Substitutions in an antibody Fv designed against a bacterial ester cyclase

The target is a bacterial ester cyclase, with the sequence: MSLERNKSLVAQFYGALERADFDAVAAMCSADFVFYGQIDSPRPGIEGFIEAEKKHLDAFENLTMTPQMLVAEGDRVAAYVVVEGDHVGEFYGVPPTGAHLRMSMLNLFTIVDGKVTEKRAHYDRLDHIEQLTAGR

The starting Fv, numbered sequentially along each chain, is: VH: QVQLVQSGAEVKKPGASVKVSCKASGYNFISSLMHWVRQAPGQGLEWMGRIVPKNGNTKYAPRLQDRVTMTRDTSTSTVYMELSSLRSEDTAVYYCARLRNKATDNKAVWGQGTTVTVSS VL: DVVMTQSPLSLPVTLGQPASISCKSSQSRPDPSLIKKLNWFQQRPGQSPRRLIYKGSNLASGVPDRFSGSGSGTDFTLKISRVEAEDVGVYYCMQTIESLRTFGQGTRLEIK

Modelled complex:
């Protein structure tokens, strides 16, 4: 049964992202990888995803990405991920505020032949913007 | 080469204010937080606060927030810490520090320290 | 407010022997990311501090691999596998919680 291997791959994916090990991230993804940041908005290609993640990583100091829960069924893994950091660069169009962001995301991964082929993100953008702009 | 150079030692009387400068070089000044940490003689490190250099936003330790002000001048890549209503217990070495914590840039760099002595 | 408690406060060690320093956070909320918010600093006599460990277990650049950090929950440990003469100094843990930073009170390491 590959469910535990699939969960392990997703945990490794977040560890590699947190370390900025983008070669490892790319190696975990298939050539036809597609990212959905919003429903019905496919963004094909691992290179574009990595470029966007570099910008996100640069927007925060002390950034952590912690998968707190992983649920697997079939070729899918759902990851409940908590991301935290100090806001020092542009994020979601918001210039740096110095606020501490603590956000949760639910990400659905599709894994085929040991490679991530699809990642769909779900998150509350308004909550994140409110945290960044609430002052301190 | 990342470097933080602080202003020289200060001697102050109780009730006065002190302003310490910290000039940064060797990195993109606006891209990192700047911290201030002090150390009284024979004592441990005490975090005072930090500033976001791009926009000047600050966070201060609650015990000091009524007396400390941090500012910056992006044209000279310099951060300032001002402590008002000085008391003898504010006698300490004051450090600025860049405590960046990214996989590709994990160097912590400290200034040389500025001794502030508060005496009658 | 978060308090970081170090033990021991004074640590005499024989050259070449291991040393272990404990740091405990008063943070009450269980959070598997707490280890990732921990740093260790070394201050040699007469010098500015330097970072040894960031994000709980990662060696800072130029730090020898005889240093290691670990922990779980609110309990964290700095280990030196073989103490050398240049290791004399005071060691501080520091944790970042919601943009605040809190140092432990320090552990003075001395050679017996």
């Amino acid at each position: 049964m590959s469910l535990e291997r699939n969960k392990s791959l997703v945990a490794q994916f977040y560890g590699a992202l947190e370390r900025a090990d983008f070669d490892a991230v790319a190696a975990m993804c298939s050539a036809d990888f597609v990212f959905y940041g919003q429903i019905d908005s496919p963004r094909p290609g691992i290179e574009g995803f990595i470029e966007a993640e570099k910008k996100h990583l640069d927007a925060f100091e002390n950034l952590t990405m912690t998968p707190q829960m992983l649920v697997a069924e079939g070729d899918r893994v759902a990851a409940y991920v908590v991301v935290e950091g100090d806001h020092v660069g542009e994020f979601y169009g918001v210039p740096p505020t110095g606020a501490h962001l603590r956000m949760s995301m639910l990400n659905l991964f599709t894994i085929v032949d040991g490679k991530v082929t699809e990642k769909r993100a779900h998150y509350d953008r308004l909550d994140h913007i409110e945290q960044l702009t609430a002052g301190r | 080469q990342v470097q933080l150079v602080q202003s020289g030692a200060e001697v102050k009387k109780p009730g006065a204010s002190v302003k310490v400068s910290c000039k940064a070089s060797g990195y993109n000044f606006i891209s990192s937080l700047m911290h201030w940490v002090r150390q009284a003689p024979g004592q441990g490190l005490e975090w005072m606060g930090r500033i976001v250099p791009k926009n000047g936003n600050t966070k201060y330790a609650p015990r000091l927030q009524d007396r400390v002000t941090m500012t910056r001048d992006t044209s000279t890549s310099t951060v300032y810490m001002e402590l008002s209503s000085l008391r003898s217990e504010d006698t300490a070495v004051y450090y600025c520090a860049r405590l960046r914590n990214k996989a590709t840039d994990n160097k912590a760099v400290w200034g040389q320290g500025t001794t502030v002595t508060v005496s009658s | 407010d978060v308090v970081m408690t170090q033990s021991p406060l004074s640590l005499p060690v024989t050259l070449g022997q291991p040393a272990s320093i404990s740091c405990k956070s008063s943070q009450s909320r269980p959070d598997p990311s707490l280890i990732k918010k921990l740093n260790w600093f070394q201050q040699r006599p007469g010098q500015s501090p330097r970072r040894l460990i960031y994000k709980g277990s990662n060696l800072a650049s130029g730090v020898p691999d005889r240093f290691s950090g670990s922990g779980s929950g609110t309990d964290f440990t700095l280990k030196i596998s073989r103490v050398e003469a240049e290791d004399v100094g005071v060691y501080y843990c520091m944790q970042t919680i919601e943009s605040l930073r809190t140092f432990g009170q320090g552990t003075r390491l001395e050679i017996k």

All structures and changes in binding described here are computed predictions, and none has been checked by measurement.

The first candidate changes VL Asp31 to Pro in CDR-L1, where the aspartate forms a salt bridge with target Arg102 and lies near the like-charged target Glu84. The result is a large predicted loss against the starting design, which remains the parent. No reliable pose emerges, but proline may cost both the charge pairing and the loop's shape.

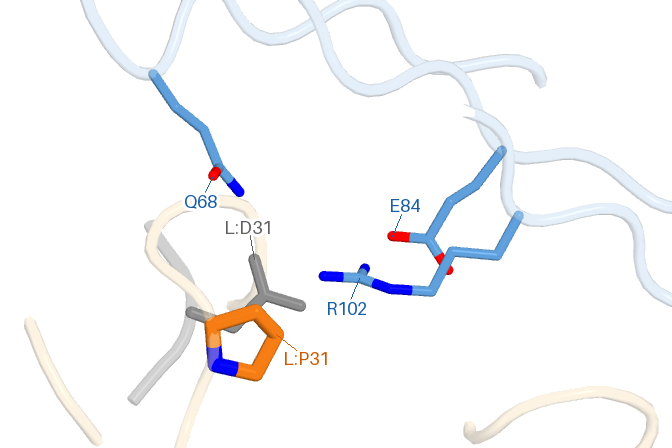
VL Asp31 to Pro beside target Gln68, Glu84 and Arg102, with the old side chain gray, the new one orange and target residues blue. These views use one predicted model apiece and draw its polar contacts as dashes; the text follows the consensus of the predictions, so the two can differ.

The next candidate combines VH Arg50 to Thr in CDR-H2 with VL Lys36 to Asn in CDR-L1. The arginine hydrogen-bonds to the backbone of target Gly98. The lysine forms a salt bridge with target Glu18, rests against Thr64, and hydrogen-bonds to Thr66 and the Met65 backbone. By the model, this candidate is far less likely to bind. Its placement is uncertain; the shorter side chains probably cannot reach those partners, although neither substitution is tested alone.

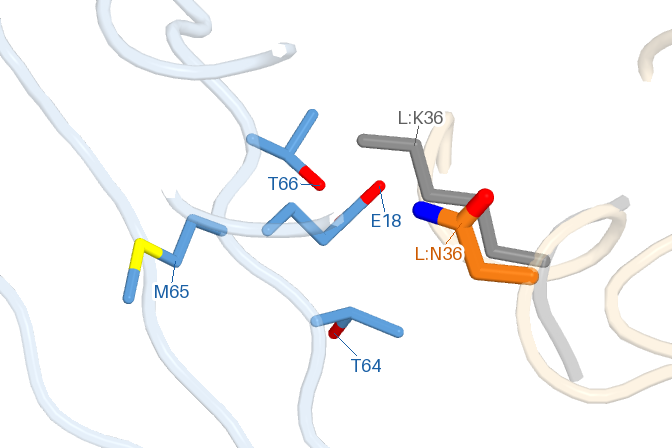
VL Lys36 to Asn, laid onto the parent's pose, with target Glu18, Thr64, Met65 and Thr66.

VL Arg29 to Gly and VL Asp31 to Glu together alter the CDR-L1 charges near target Arg102, which is a like-charged neighbour of the former and a salt-bridge partner of the latter. The candidate ranks about level with the parent and is not kept. Neither new residue holds a steady contact, and VH Arg100 loses its salt bridge to target Glu61. Relief of repulsion may offset the lost attraction.

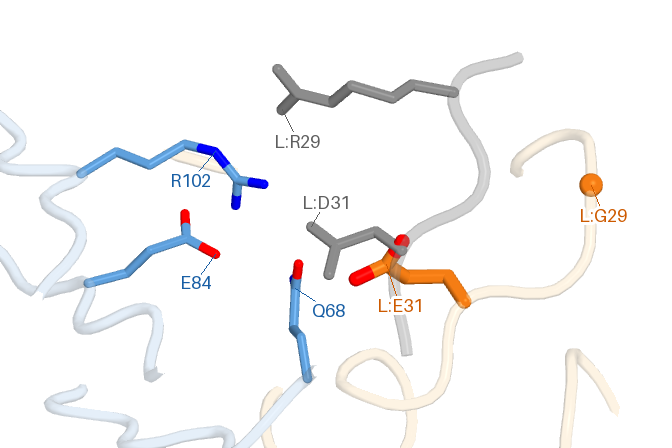
VL Arg29 to Gly and VL Asp31 to Glu, with target Gln68, Glu84 and Arg102.

In CDR-H3, VH Lys102 to Arg replaces a residue that forms a salt bridge with Asp58 in a target helix. Predicted binding is essentially unchanged, and the lysine stays. Arginine keeps the bridge, lies against target Asp58 and hydrogen-bonds to the Asp58 and Phe60 backbones. Loss of the salt bridge between VH Arg100 and target Glu61 may cancel these additions.

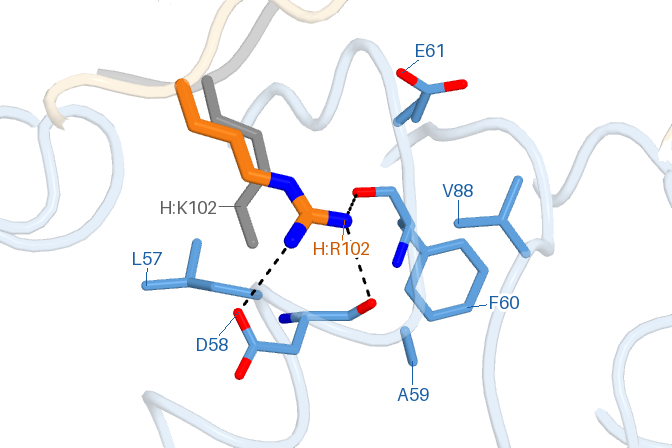
VH Lys102 to Arg, with target Asp58, Phe60 and Glu61.

VH Asn101 to Val alters the adjacent residue, which touches and hydrogen-bonds to Asn62 in a target loop. This gives a large predicted gain, and the candidate becomes the parent. Valine still lies against target Asn62 but now bonds through its main chain, including a backbone-to-backbone hydrogen bond. Its β-branched side chain plausibly favors an extended conformation suited to that pairing, outweighing the loss of the VH Arg100 salt bridge to target Glu61.

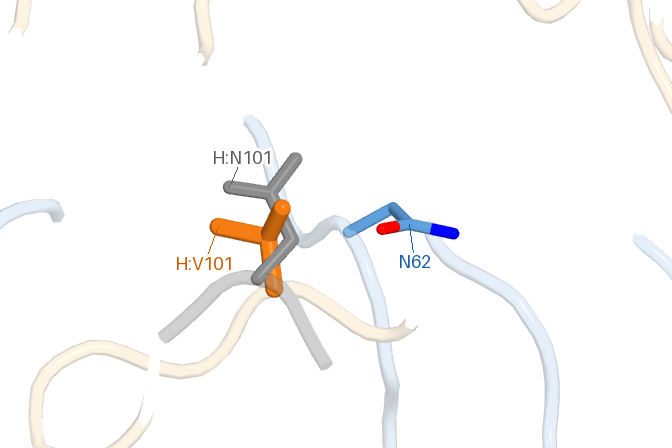
VH Asn101 to Val, with target Asn62.

VH Val101 to Gln puts a longer, polar side chain on the residue paired with target Asn62. The candidate is inferior by the score, so valine is retained. Glutamine touches target Asn62 without the main-chain bonds, and VH Ser32 and Leu33 lose contacts with target Glu61. This is consistent with valine holding the local backbone in position.

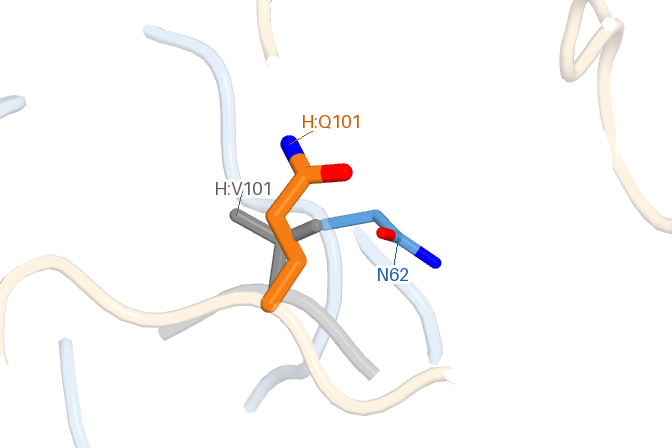
VH Val101 to Gln, with target Asn62.

In CDR-H1, VH Ser31 to Lys changes a residue that only grazes target Glu61 and Val88. The substitution is predicted to improve binding and is carried forward. Lysine makes only glancing contact with target Asp58, Glu61 and Val88, while VH Val101 loses its packing against target Asn62. The contacts do not explain the gain, though a positive charge near acidic residues may help at a distance.

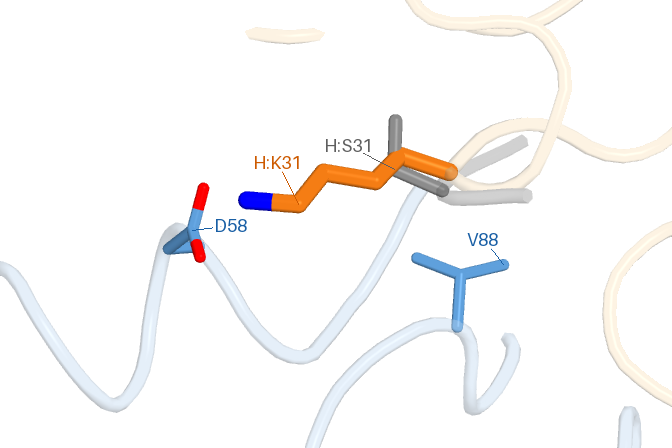
VH Ser31 to Lys, with target Asp58 and Val88.

VH Lys31 to Tyr is next combined with VH Lys102 to Arg. In this parent, the first lysine is peripheral, and the second lies against target Glu61 and hydrogen-bonds to the Asp58 backbone. The pair ranks worse and is dropped. Tyrosine reaches target Pro96 and arginine engages target Asp58, but VH Val101 loses a main-chain hydrogen bond to target Asn62. This candidate alone cannot assign the loss to either substitution.

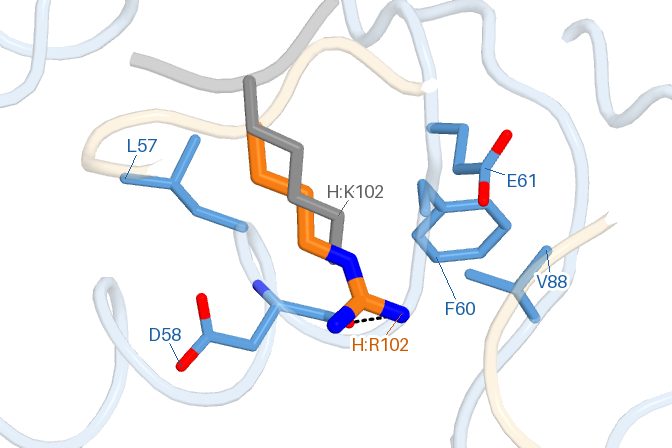
VH Lys102 to Arg in the double substitution, with target Asp58, Phe60 and Glu61.

VH Lys102 to Arg is then made alone, replacing the same contacts with target Asp58 and Glu61. The score shows no clear difference, and the parent stands. Arginine forms a salt bridge with target Asp58, while VH Ser32 loses its hydrogen bond to target Glu61. The preceding loss therefore probably arises from VH Lys31 to Tyr, alone or in combination.

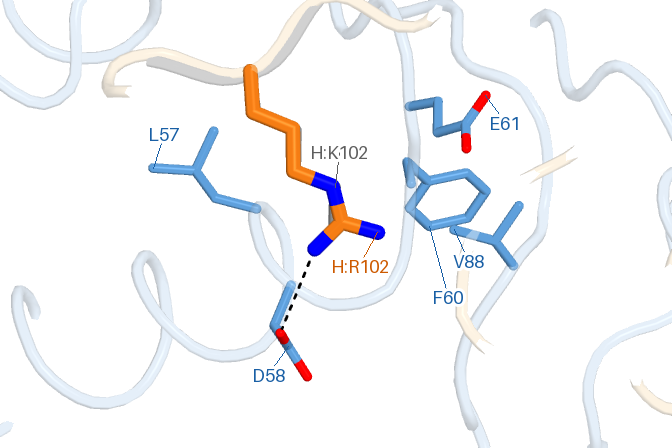
VH Lys102 to Arg alone, with target Asp58, Phe60 and Glu61.

Another candidate joins VH Leu33 to Val with VL Pro32 to Ala. The CDR-H1 leucine lies across target Glu61, Asp86 and Val88, with its backbone bonded to Glu61, and the CDR-L1 proline rests on target Thr66 and Gln68. The combination is predicted to impair binding greatly and is discarded. Valine reaches only target Glu61, and alanine has no lasting contact. Lost packing at either or both sites probably outweighs new contacts from VL Arg29 to target Glu84 and VL Asp31 to target Gln68.

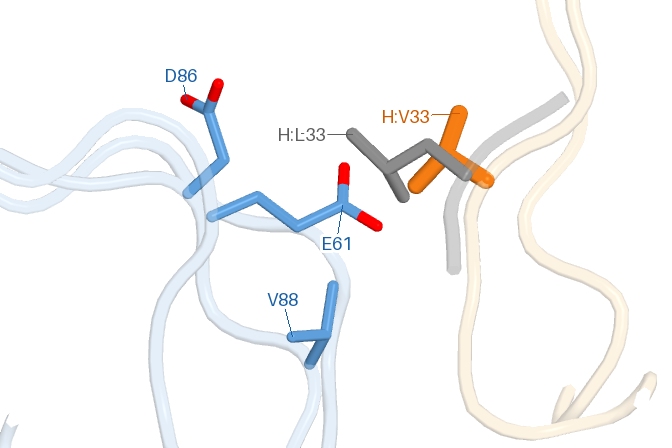
VH Leu33 to Val, with target Glu61, Asp86 and Val88.

VH Leu33 to Lys places a positive charge where leucine meets target Glu61, Asp86 and Val88. The candidate ranks far worse, and leucine stays. The model finds no dependable pose. Despite the nearby acids, the site seems to need nonpolar bulk, and burying a charged amine may be too costly.

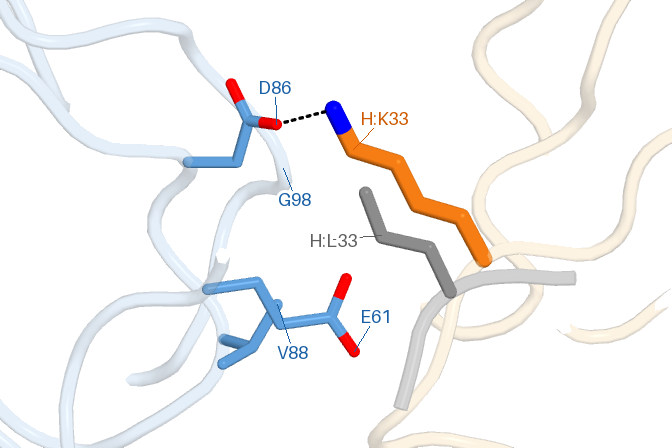
VH Leu33 to Lys, with target Glu61, Asp86, Val88 and Gly98.

VL Glu98 to Leu, at a CDR-L3 residue resting on target His100, is paired with VH Lys102 to Arg, beside target Asp58 and Glu61. A predicted loss follows, leaving the parent unchanged. Leucine still touches target His100 and arginine bonds to the target Asp58 backbone, but VH Ser32 loses its bond to target Glu61. Since the arginine alone is neutral, leucine is the likelier cause, though the contacts do not show why.

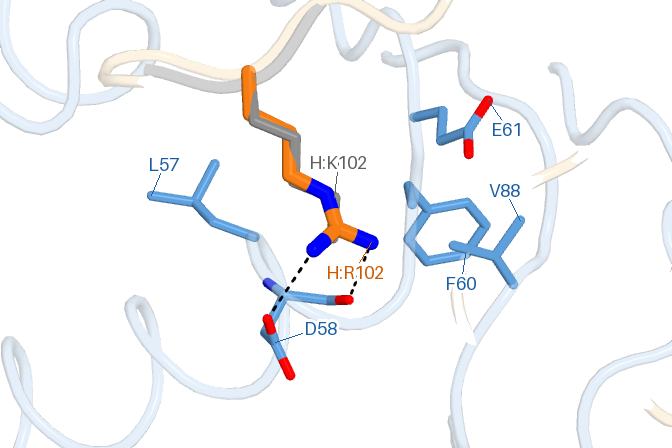
VH Lys102 to Arg, with target Leu57, Asp58, Phe60 and Glu61.

In CDR-H2, VH Asn55 to Thr and VH Asn57 to Leu replace residues that hydrogen-bond to the backbones of target Pro96 and Thr97, respectively. This candidate is superior by the score and becomes the parent. Threonine keeps the bond and adds packing against target Pro96, while leucine trades its bond for packing against Thr97. VH Arg50 and Val52 also settle against target Gly98 and Pro96, and VH Lys102 bonds to the target Phe60 backbone. A closer nonpolar fit to the Pro96 loop is the likely reason, though the two substitutions are not separated.

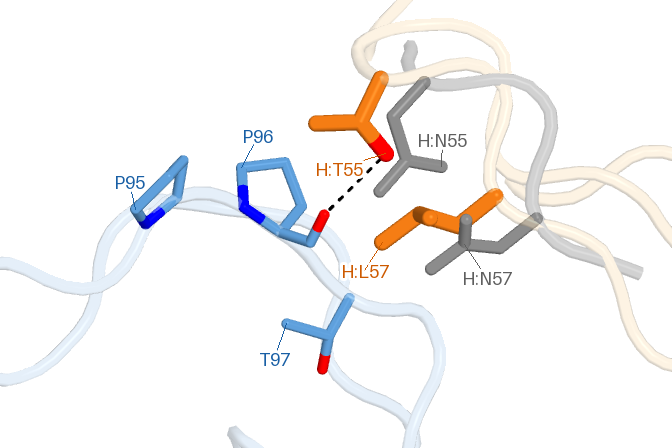
VH Asn55 to Thr and VH Asn57 to Leu, with target Pro95, Pro96 and Thr97.

VH Val101 to Asn restores the starting residue where valine pairs its backbone with that of target Asn62. By the model, the candidate is much less likely to bind, and valine is kept. Asparagine still touches and hydrogen-bonds to target Asn62, and salt bridges return from VH Arg100 and Lys102 to target Glu61 and Asp58. The backbone-to-backbone bond disappears, however, suggesting that this pairing matters more than those bridges.

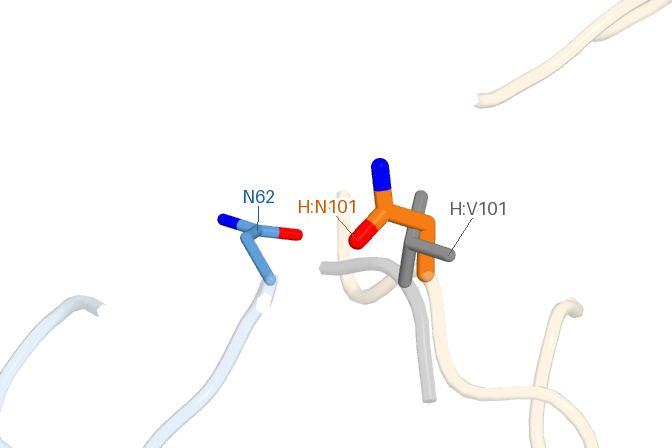
VH Val101 to Asn, with target Asn62.

The best design of the series carries VH Ser31 to Lys, Asn55 to Thr, Asn57 to Leu and Asn101 to Val, with VL unchanged. It ranks far better than the start and has a confidently predicted interface. Its sequence is: VH: QVQLVQSGAEVKKPGASVKVSCKASGYNFIKSLMHWVRQAPGQGLEWMGRIVPKTGLTKYAPRLQDRVTMTRDTSTSTVYMELSSLRSEDTAVYYCARLRVKATDNKAVWGQGTTVTVSS VL: DVVMTQSPLSLPVTLGQPASISCKSSQSRPDPSLIKKLNWFQQRPGQSPRRLIYKGSNLASGVPDRFSGSGSGTDFTLKISRVEAEDVGVYYCMQTIESLRTFGQGTRLEIK

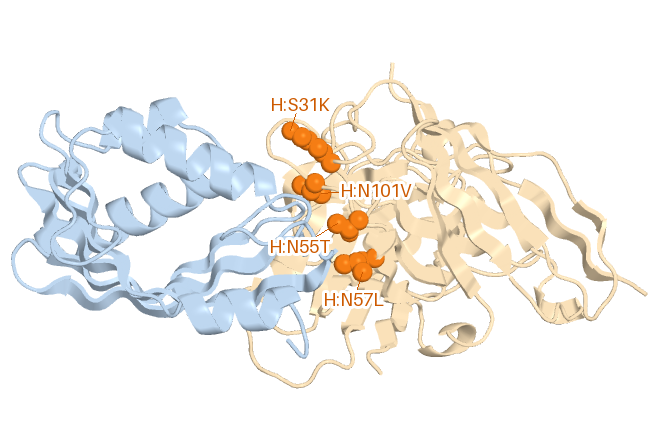
The final complex, with the target pale blue, the Fv pale orange and side chains that differ from the start as orange spheres.

The predictions favor a binder that fits closely against the target's loops. The clearest preferences are for valine at VH 101, pairing backbones with target Asn62, and leucine at VH 33, spanning target Glu61, Asp86 and Val88. VH Thr55 and Leu57 together suit target Pro96 and Thr97, lysine is favored at VH 31, and either lysine or arginine serves at VH 102 near target Asp58. The long basic side chains of VH Arg50, at target Gly98, and VL Lys36, at target Glu18, appear worth keeping, as do VL Pro32 and Glu98, although each is changed only alongside another residue. The predictions disfavor asparagine or glutamine at VH 101, lysine at VH 33, proline at VL 31 and probably tyrosine at VH 31. Added salt bridges do not reliably improve predicted binding when packing or backbone pairing is lost with them.